The site on this DUF5615 domain-containing protein poses a mixed chemical problem: exposed strand backbone, several arginines and small hydrophobic patches lie side by side, and each has its own demands. The binder is an antibody Fv. All structures and binding effects described here are computed, not measured.

Target sequence: MKFVADENLDRQVVERLRGDGHVVWYVAEMAPGVSDQDVLNLANHEQAVLVTADKDFGELVFRQHLLSPGVILLRLTELLPTVKAEVLARAITGHMKEMAGNFVVVSHRAIRIRQSRT

Starting Fv: VH: QVQLVESGGGVVRPGRSLRLSCAASGFTGDLAAENWVRQAPGKGLEWVAYILLGELFKYYRDSVKGRFTISRDDSKNTLYLQMNSLRTEDTAVYYCARTGLIVETDEGAVIDMEVWGLGTTVTVSS VL: DIVMTQSPLSLSVTPGEPASISCRSSQSLDDFDGSIDLDWYLQKPGHSPQLLIYLVSYRASGVPDRFSGSGSGTEYTLKISRVEAEDVGVYYCMQSTELPFTFGQGTKLEIK

This is the structural model for those sequences.
Amino acid sequence: MKFVADENLDRQVVERLRGDGHVVWYVAEMAPGVSDQDVLNLANHEQAVLVTADKDFGELVFRQHLLSPGVILLRLTELLPTVKAEVLARAITGHMKEMAGNFVVVSHRAIRIRQSRT
Amino acid sequence: QVQLVESGGGVVRPGRSLRLSCAASGFTGDLAAENWVRQAPGKGLEWVAYILLGELFKYYRDSVKGRFTISRDDSKNTLYLQMNSLRTEDTAVYYCARTGLIVETDEGAVIDMEVWGLGTTVTVSS
Amino acid sequence: DIVMTQSPLSLSVTPGEPASISCRSSQSLDDFDGSIDLDWYLQKPGHSPQLLIYLVSYRASGVPDRFSGSGSGTEYTLKISRVEAEDVGVYYCMQSTELPFTFGQGTKLEIK
């Protein structure tokens, strides 16, 4: 799959996704001054799923239909970065087809999949 | 079908150690969260320790932190609780519990698995 | 730590009558996406706990539809529309929104 990772996402998560063969644009590796709109434009152009730990940004993008490929929100803040990476990787392996075009919340206990609605 | 069987309980004096085991029978899949939960005589349930993704993440209630260690042997499909420096307030039935991942959609939810063992009794008295 | 407070702590119910158990959390369990990690367990006499309800309102496999859960914020309710003899035991709510996970004190249900 293709992903755009928010600048606040742990590098270990990005490295795991890349190690599993996914294409990842990591905002923290981009030039200073890249806007949220620039990130969303890239994600839509490349058909990349946004991965973020920012609840407010994730909800805004979902509720306003700003990203057609979908959003993955990580609710894993209490976990070590390598544990977060493993949880996400397992969720993707098991549920990749269900994630496309949807808002997905990944926690230590659950995968919550919300379909985009008008 | 998954079954969990605890063992290793007993009667010990304060300051001693016990190691509890929780053997799983049957294949349980990749992402099981595992817990120890205890129940003192005539009291309610109390969460003790949590292990996720084999041994990548462990967490303990404050009253046992530094004394108890949760661990796992994947080759034996067995969960352990090493209990050191036991106190009379640790007297309880100890349950292991294994919970699978929940998948929730707009149409409903499915939980993969929720299994509890039968419990093993630990008595700490002089 | 999130404190879970149940009421009543015990109740006696005539078979066939409804029962209702409350669980209050010391802070909101709501997430912005509407998800709530609140579960209900039943411990029958002489048995280990069993999951009844997860995520506020979903019944576990094999749980009769006379059991229902509801709530949000800090207030949660388990209802039994018609109590049967097999429903005797102690009911616990539990939050798994944040570590450490915490249970309510339990509610003992007895048949009159």

Numbering runs sequentially along each chain. Antibody residues are marked heavy or light, and unmarked residues belong to the target. Each variant is made from, and compared with, the best design so far, called the incumbent.

Heavy L52W enlarges a CDR-H2 leucine that only grazes Leu79, Val83, Val87 and His108. The mutation is predicted to diminish binding. No reliable pose emerges, so the cause in this sequence context is unclear.

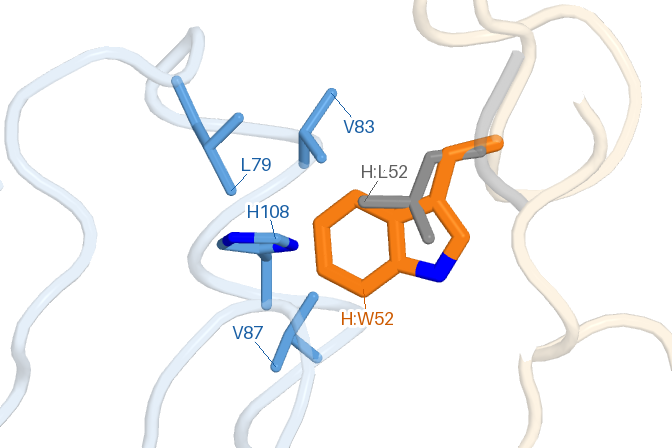
Heavy L52W is overlaid on the incumbent's pose near Leu79, Val83, Val87 and His108, with the old side chain gray, the new one orange and target residues blue. Here and below, any dashes link polar atoms that lie close in one sampled model; the text goes by what most predictions agree on, which may be fewer bonds.

Heavy Y50S replaces a CDR-H2 tyrosine that hydrogen-bonds to His108. Predicted binding diminishes, and the complex cannot be placed with confidence. Serine is probably too short to stand in for the phenol.

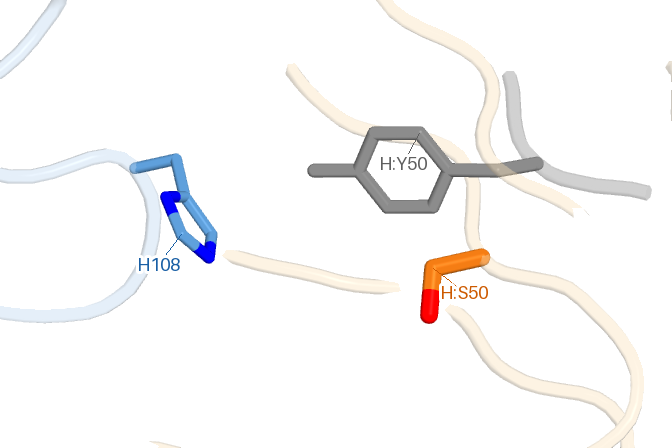
Heavy Y50S is shown with His108.

Light D31S removes a CDR-L1 carboxylate that forms salt bridges with Lys55 and Arg75. Predicted binding is essentially unchanged, and the incumbent stays. The serine scarcely reaches Arg75, but light Asp33 gains salt bridges with Arg75 and Arg112, which may compensate.

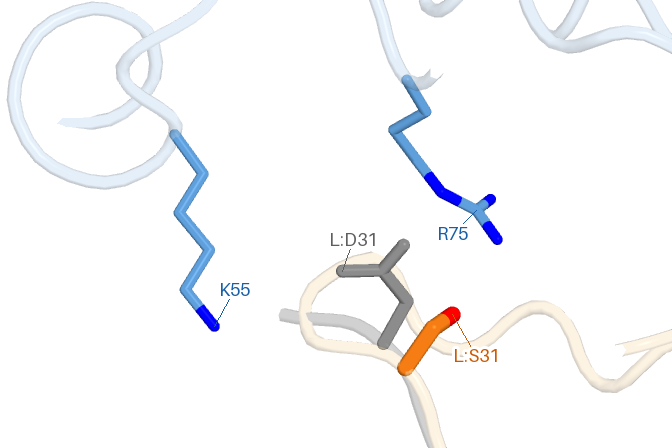
Light D31S is shown with Lys55 and Arg75.

In CDR-H1, heavy L31W replaces a leucine resting on Arg90. The mutation is computed to be neutral and is not kept. Tryptophan contacts Val87, Arg90, Ala91 and His108 and hydrogen-bonds to the His108 backbone. Losses elsewhere may offset this: heavy Leu101 leaves Arg109, and light Asp31 leaves Lys55.

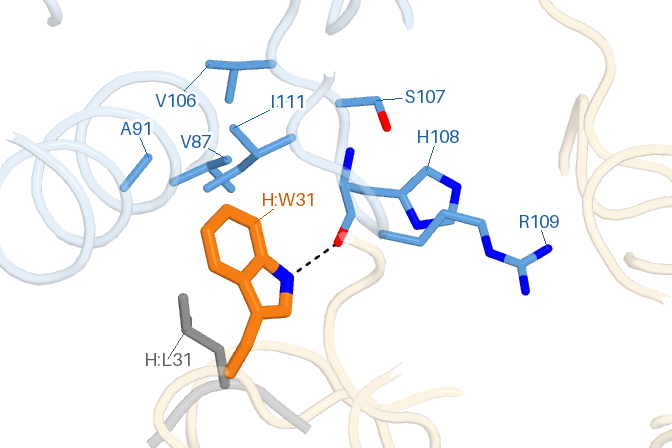
Heavy L31W appears near Val87, Ala91 and His108.

Light L99I alters a CDR-L3 leucine in marginal contact with Glu78. It is predicted to diminish binding and yields no dependable pose. So slight a contact does not explain the result.

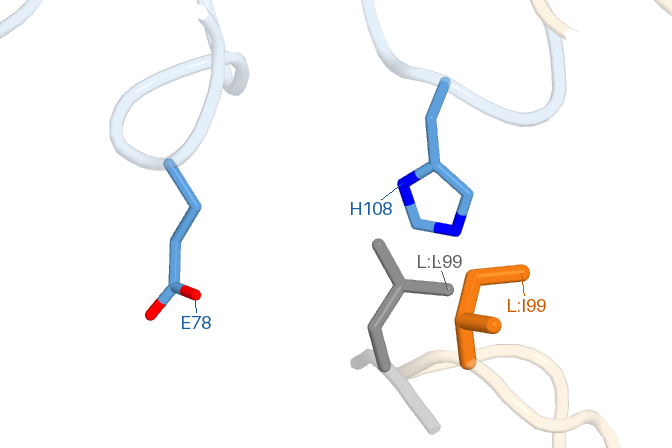
Light L99I is shown with Glu78 and His108.

Heavy I102E changes a CDR-H3 residue that pairs its backbone with Arg109 and Ile111 and packs against Arg109 and Ala110. Predicted binding diminishes sharply, with no credible pose. Despite the nearby arginine, a carboxylate is probably costly to strip of water beside paired backbones.

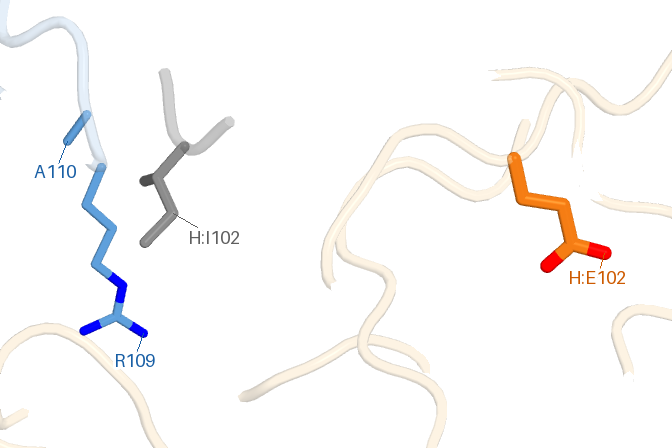
Heavy I102E is overlaid on the incumbent's pose beside Arg109 and Ala110.

Heavy I102Q alters the same isoleucine, while heavy D106E lengthens an aspartate that bonds to the Gln115 backbone and pairs with Arg117. Together they are predicted to diminish binding, and the pose is uncertain. Lost nonpolar packing at heavy position 102 is plausible, but the two effects cannot be separated.

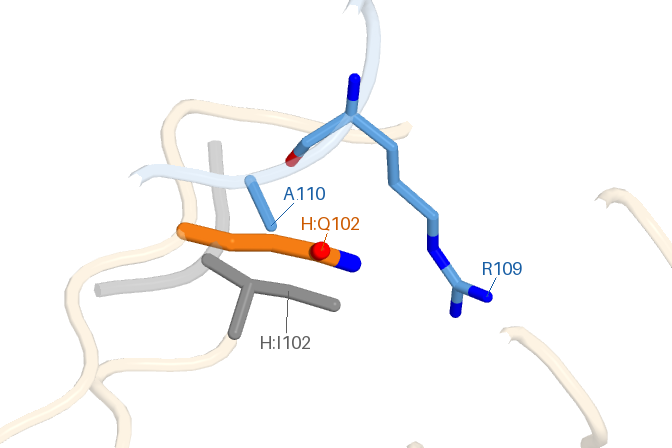
Heavy I102Q is overlaid on the incumbent's pose beside Arg109 and Ala110.

Heavy L101D puts an acid in place of a CDR-H3 leucine lying across Arg109, Ala110 and Ile111. Binding is expected to diminish. No pose is trustworthy, but this surface seems to favor hydrophobic cover over added charge.

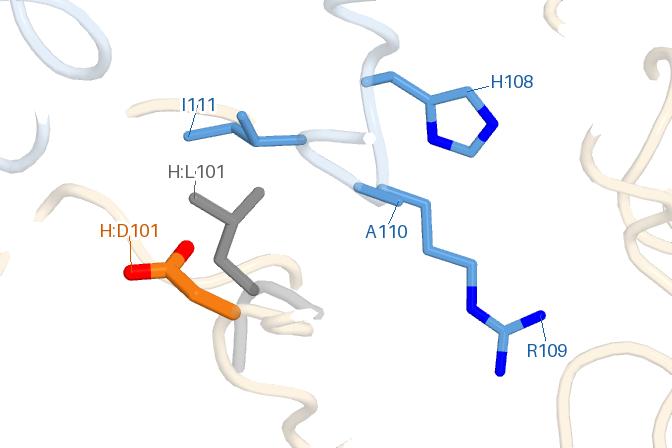
Heavy L101D is overlaid on the incumbent's pose near Arg109, Ala110 and Ile111.

Heavy L31V and heavy I102N change the residues packed against Arg90 and against Arg109 and Ala110, respectively. The pair is predicted to diminish binding greatly and gives no reliable complex. This again fits a need for hydrophobicity at heavy position 102, although the valine may contribute.

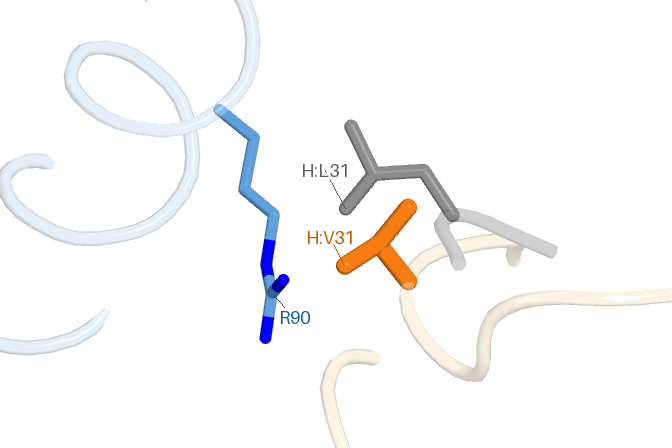
Heavy L31V is overlaid on the incumbent's pose beside Arg90.

Heavy L101F exchanges the leucine on Arg109, Ala110 and Ile111 for an aromatic residue. It is predicted to boost binding, and this variant becomes the incumbent. Phenylalanine touches the same three residues, so the gain probably reflects fuller cover by a broad, flat ring.

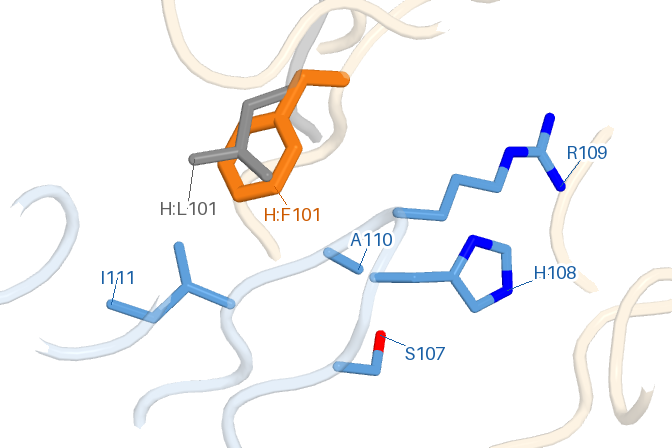
Heavy L101F is shown with His108, Arg109, Ala110 and Ile111.

Light D31G and light F32R replace an aspartate paired with Arg75 and a phenylalanine seated against Lys55, Glu59 and Leu73. Computed binding diminishes steeply. Glycine makes no lasting contact, the new arginine touches only Lys55, and light Gly34 loses its backbone hydrogen bond to Arg112. Trading an acid and a ring for a cation likely suits this basic patch poorly.

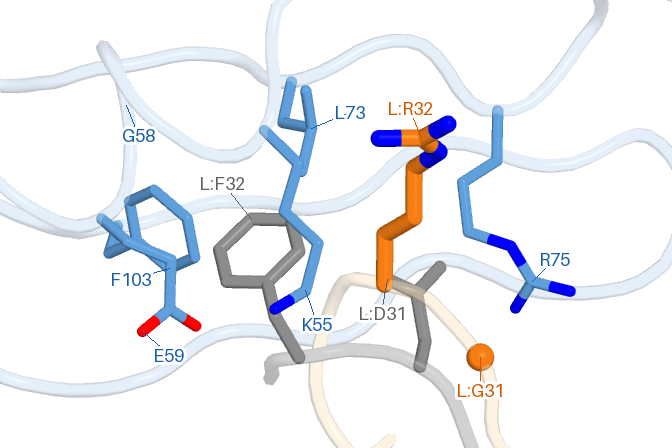
Light D31G and light F32R appear near Lys55, Glu59, Leu73 and Arg75.

Heavy V103L extends a valine that brushes His95 and Ile111, and light D33E extends an aspartate contacting Val105 and Arg112. Predicted binding holds level, and neither is retained. The leucine packs against His95, Ile111 and Ile113, while the glutamate reaches Phe103, Val105 and Arg114. Its approach to the like-charged Glu59, and a lost salt bridge between light Asp37 and Arg75, may cancel these gains.

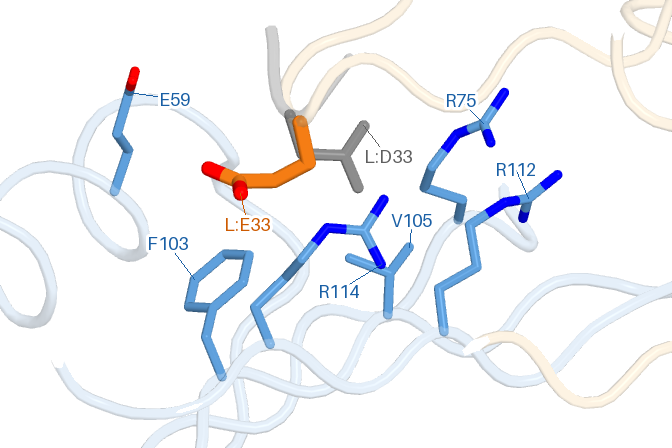
Light D33E is shown with Glu59, Phe103, Val105, Arg112 and Arg114.

Heavy E114K reverses the charge of a CDR-H3 glutamate at the fringe of Arg109. The variant is predicted to diminish binding severely. Lysine finds no stable partner, the pose shifts, heavy Tyr50 rearranges its hydrogen bonds, and heavy Leu53 leaves Glu86 and Arg90. Repulsion from Arg109 is a likely cause, since charges interact without close contact.

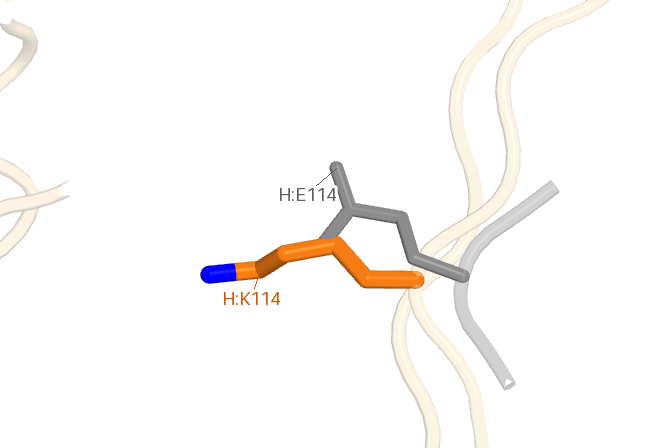
Heavy E114K is shown with the earlier binder laid onto the new pose and no target residue close enough to draw.

Light D37L removes a CDR-L1 salt bridge to Arg75, and light L99W enlarges the leucine that skims Glu78. The combination is predicted to boost binding, and both mutations join the incumbent. Light Leu37 lies against His108 and Arg109, and light Trp99 against Glu78, Leu79 and His108. Arg109 also gains bonds to heavy Gly100 and heavy Glu114, though some CDR-L1 packing is lost. Tighter enclosure of His108 and Arg109 may explain the gain, which cannot be assigned to either mutation alone.

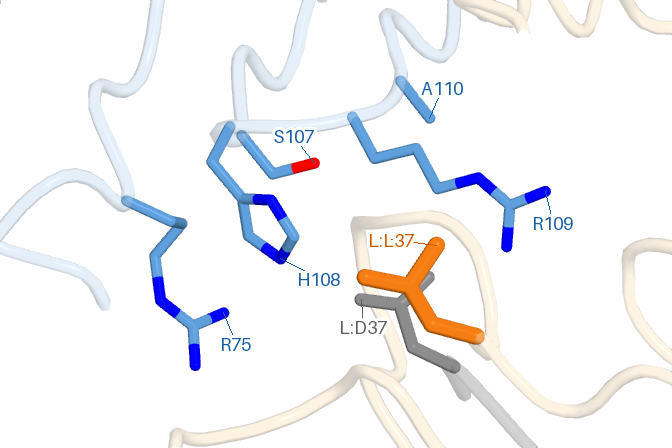
Light D37L appears near Arg75, His108 and Arg109.

Light W99S removes the indole from Glu78, Leu79 and His108. Modelled binding diminishes, so tryptophan stays. Serine makes no persistent contact, suggesting that the large ring usefully spans these two target loops.

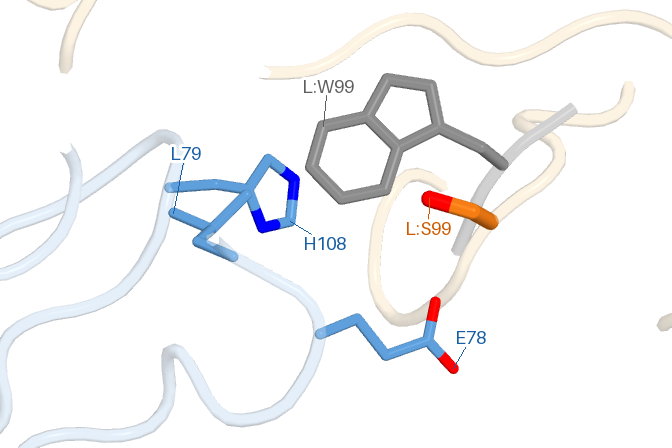
Light W99S is shown with Glu78, Leu79 and His108.

Heavy E114D shortens the acid now paired with Arg109, and light S35R replaces a serine just within reach of Ala110, Ile111 and Arg112. The variant is predicted to diminish binding strongly. The aspartate keeps the salt bridge, the new arginine rests on Ala110 close to Arg112, and heavy Phe101 and heavy Ile102 each lose a packing contact. Repulsion between arginines is a plausible cause, though neither mutation is tested alone.

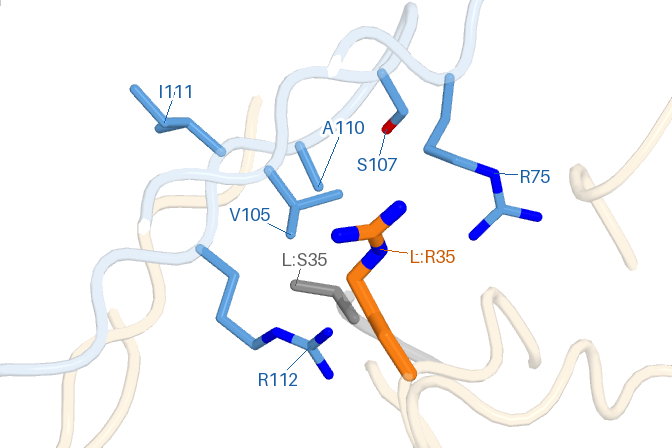
Light S35R appears near Arg75, Ala110 and Arg112.

Heavy L52W is applied to the present incumbent, whose leucine lightly touches Leu79 and Val83. Here it is predicted to boost binding and is kept. Tryptophan packs against Val87 and His108, heavy Leu31 gains Val87 and Ala91, and heavy Leu56 gains Val83, while some contacts elsewhere lapse. Because the same mutation fares worse in the starting Fv, the intervening mutations near His108 may create a setting that accommodates the ring.

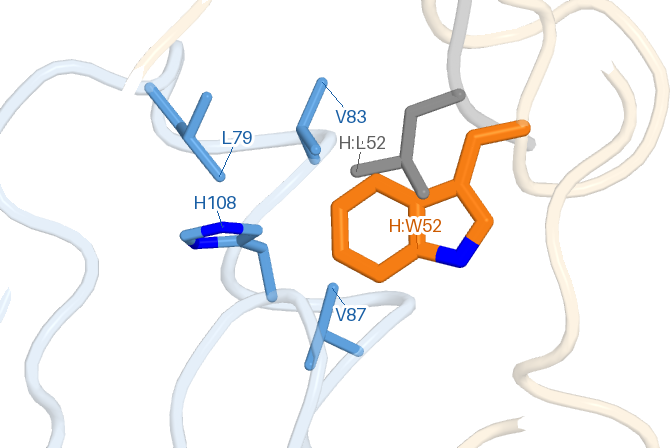
Heavy L52W is shown with Leu79, Val83, Val87 and His108.

The best design overall carries heavy L52W, heavy L101F, light D37L and light L99W. It is predicted to bind far better than the starting Fv, and its interface is modelled with confidence.

Final Fv: VH: QVQLVESGGGVVRPGRSLRLSCAASGFTGDLAAENWVRQAPGKGLEWVAYIWLGELFKYYRDSVKGRFTISRDDSKNTLYLQMNSLRTEDTAVYYCARTGFIVETDEGAVIDMEVWGLGTTVTVSS VL: DIVMTQSPLSLSVTPGEPASISCRSSQSLDDFDGSILLDWYLQKPGHSPQLLIYLVSYRASGVPDRFSGSGSGTEYTLKISRVEAEDVGVYYCMQSTEWPFTFGQGTKLEIK

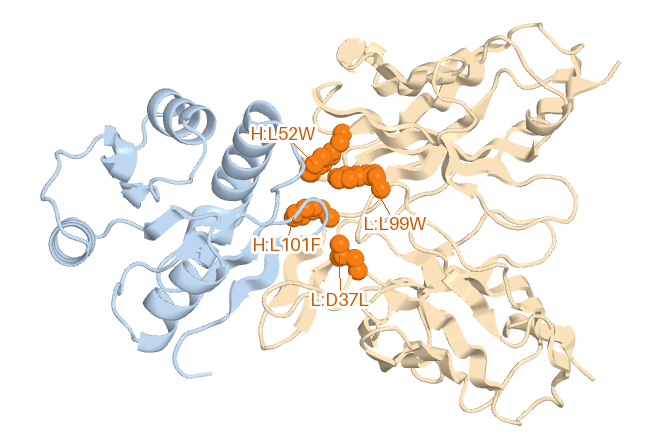
The final complex is shown with the target pale blue, the binder pale orange and the side chains that differ from the start as orange spheres.

The predictions favor a binder whose CDR-H3 pairs with the target backbone from Arg109 to Ile113, through heavy Ile102 and heavy Glu104. Heavy position 102 does best with its nonpolar isoleucine, and heavy position 101 with an aromatic ring. Around His108, the models favor tyrosine at heavy position 50 and tryptophan at light position 99, the latter alongside leucine at light position 37. Tryptophan at heavy position 52 links His108 to the helix bearing Val87, but is favored only in the background carrying the other three mutations. An acid at heavy position 114 complements Arg109.

The predictions disfavor acids at heavy positions 101 and 102, and variants with polar amides at heavy position 102. Every variant that adds a cation near the target's basic residues, at heavy position 114 or light positions 32 and 35, fares far worse. Extra contacts alone, as with tryptophan at heavy position 31, need not bring any predicted gain.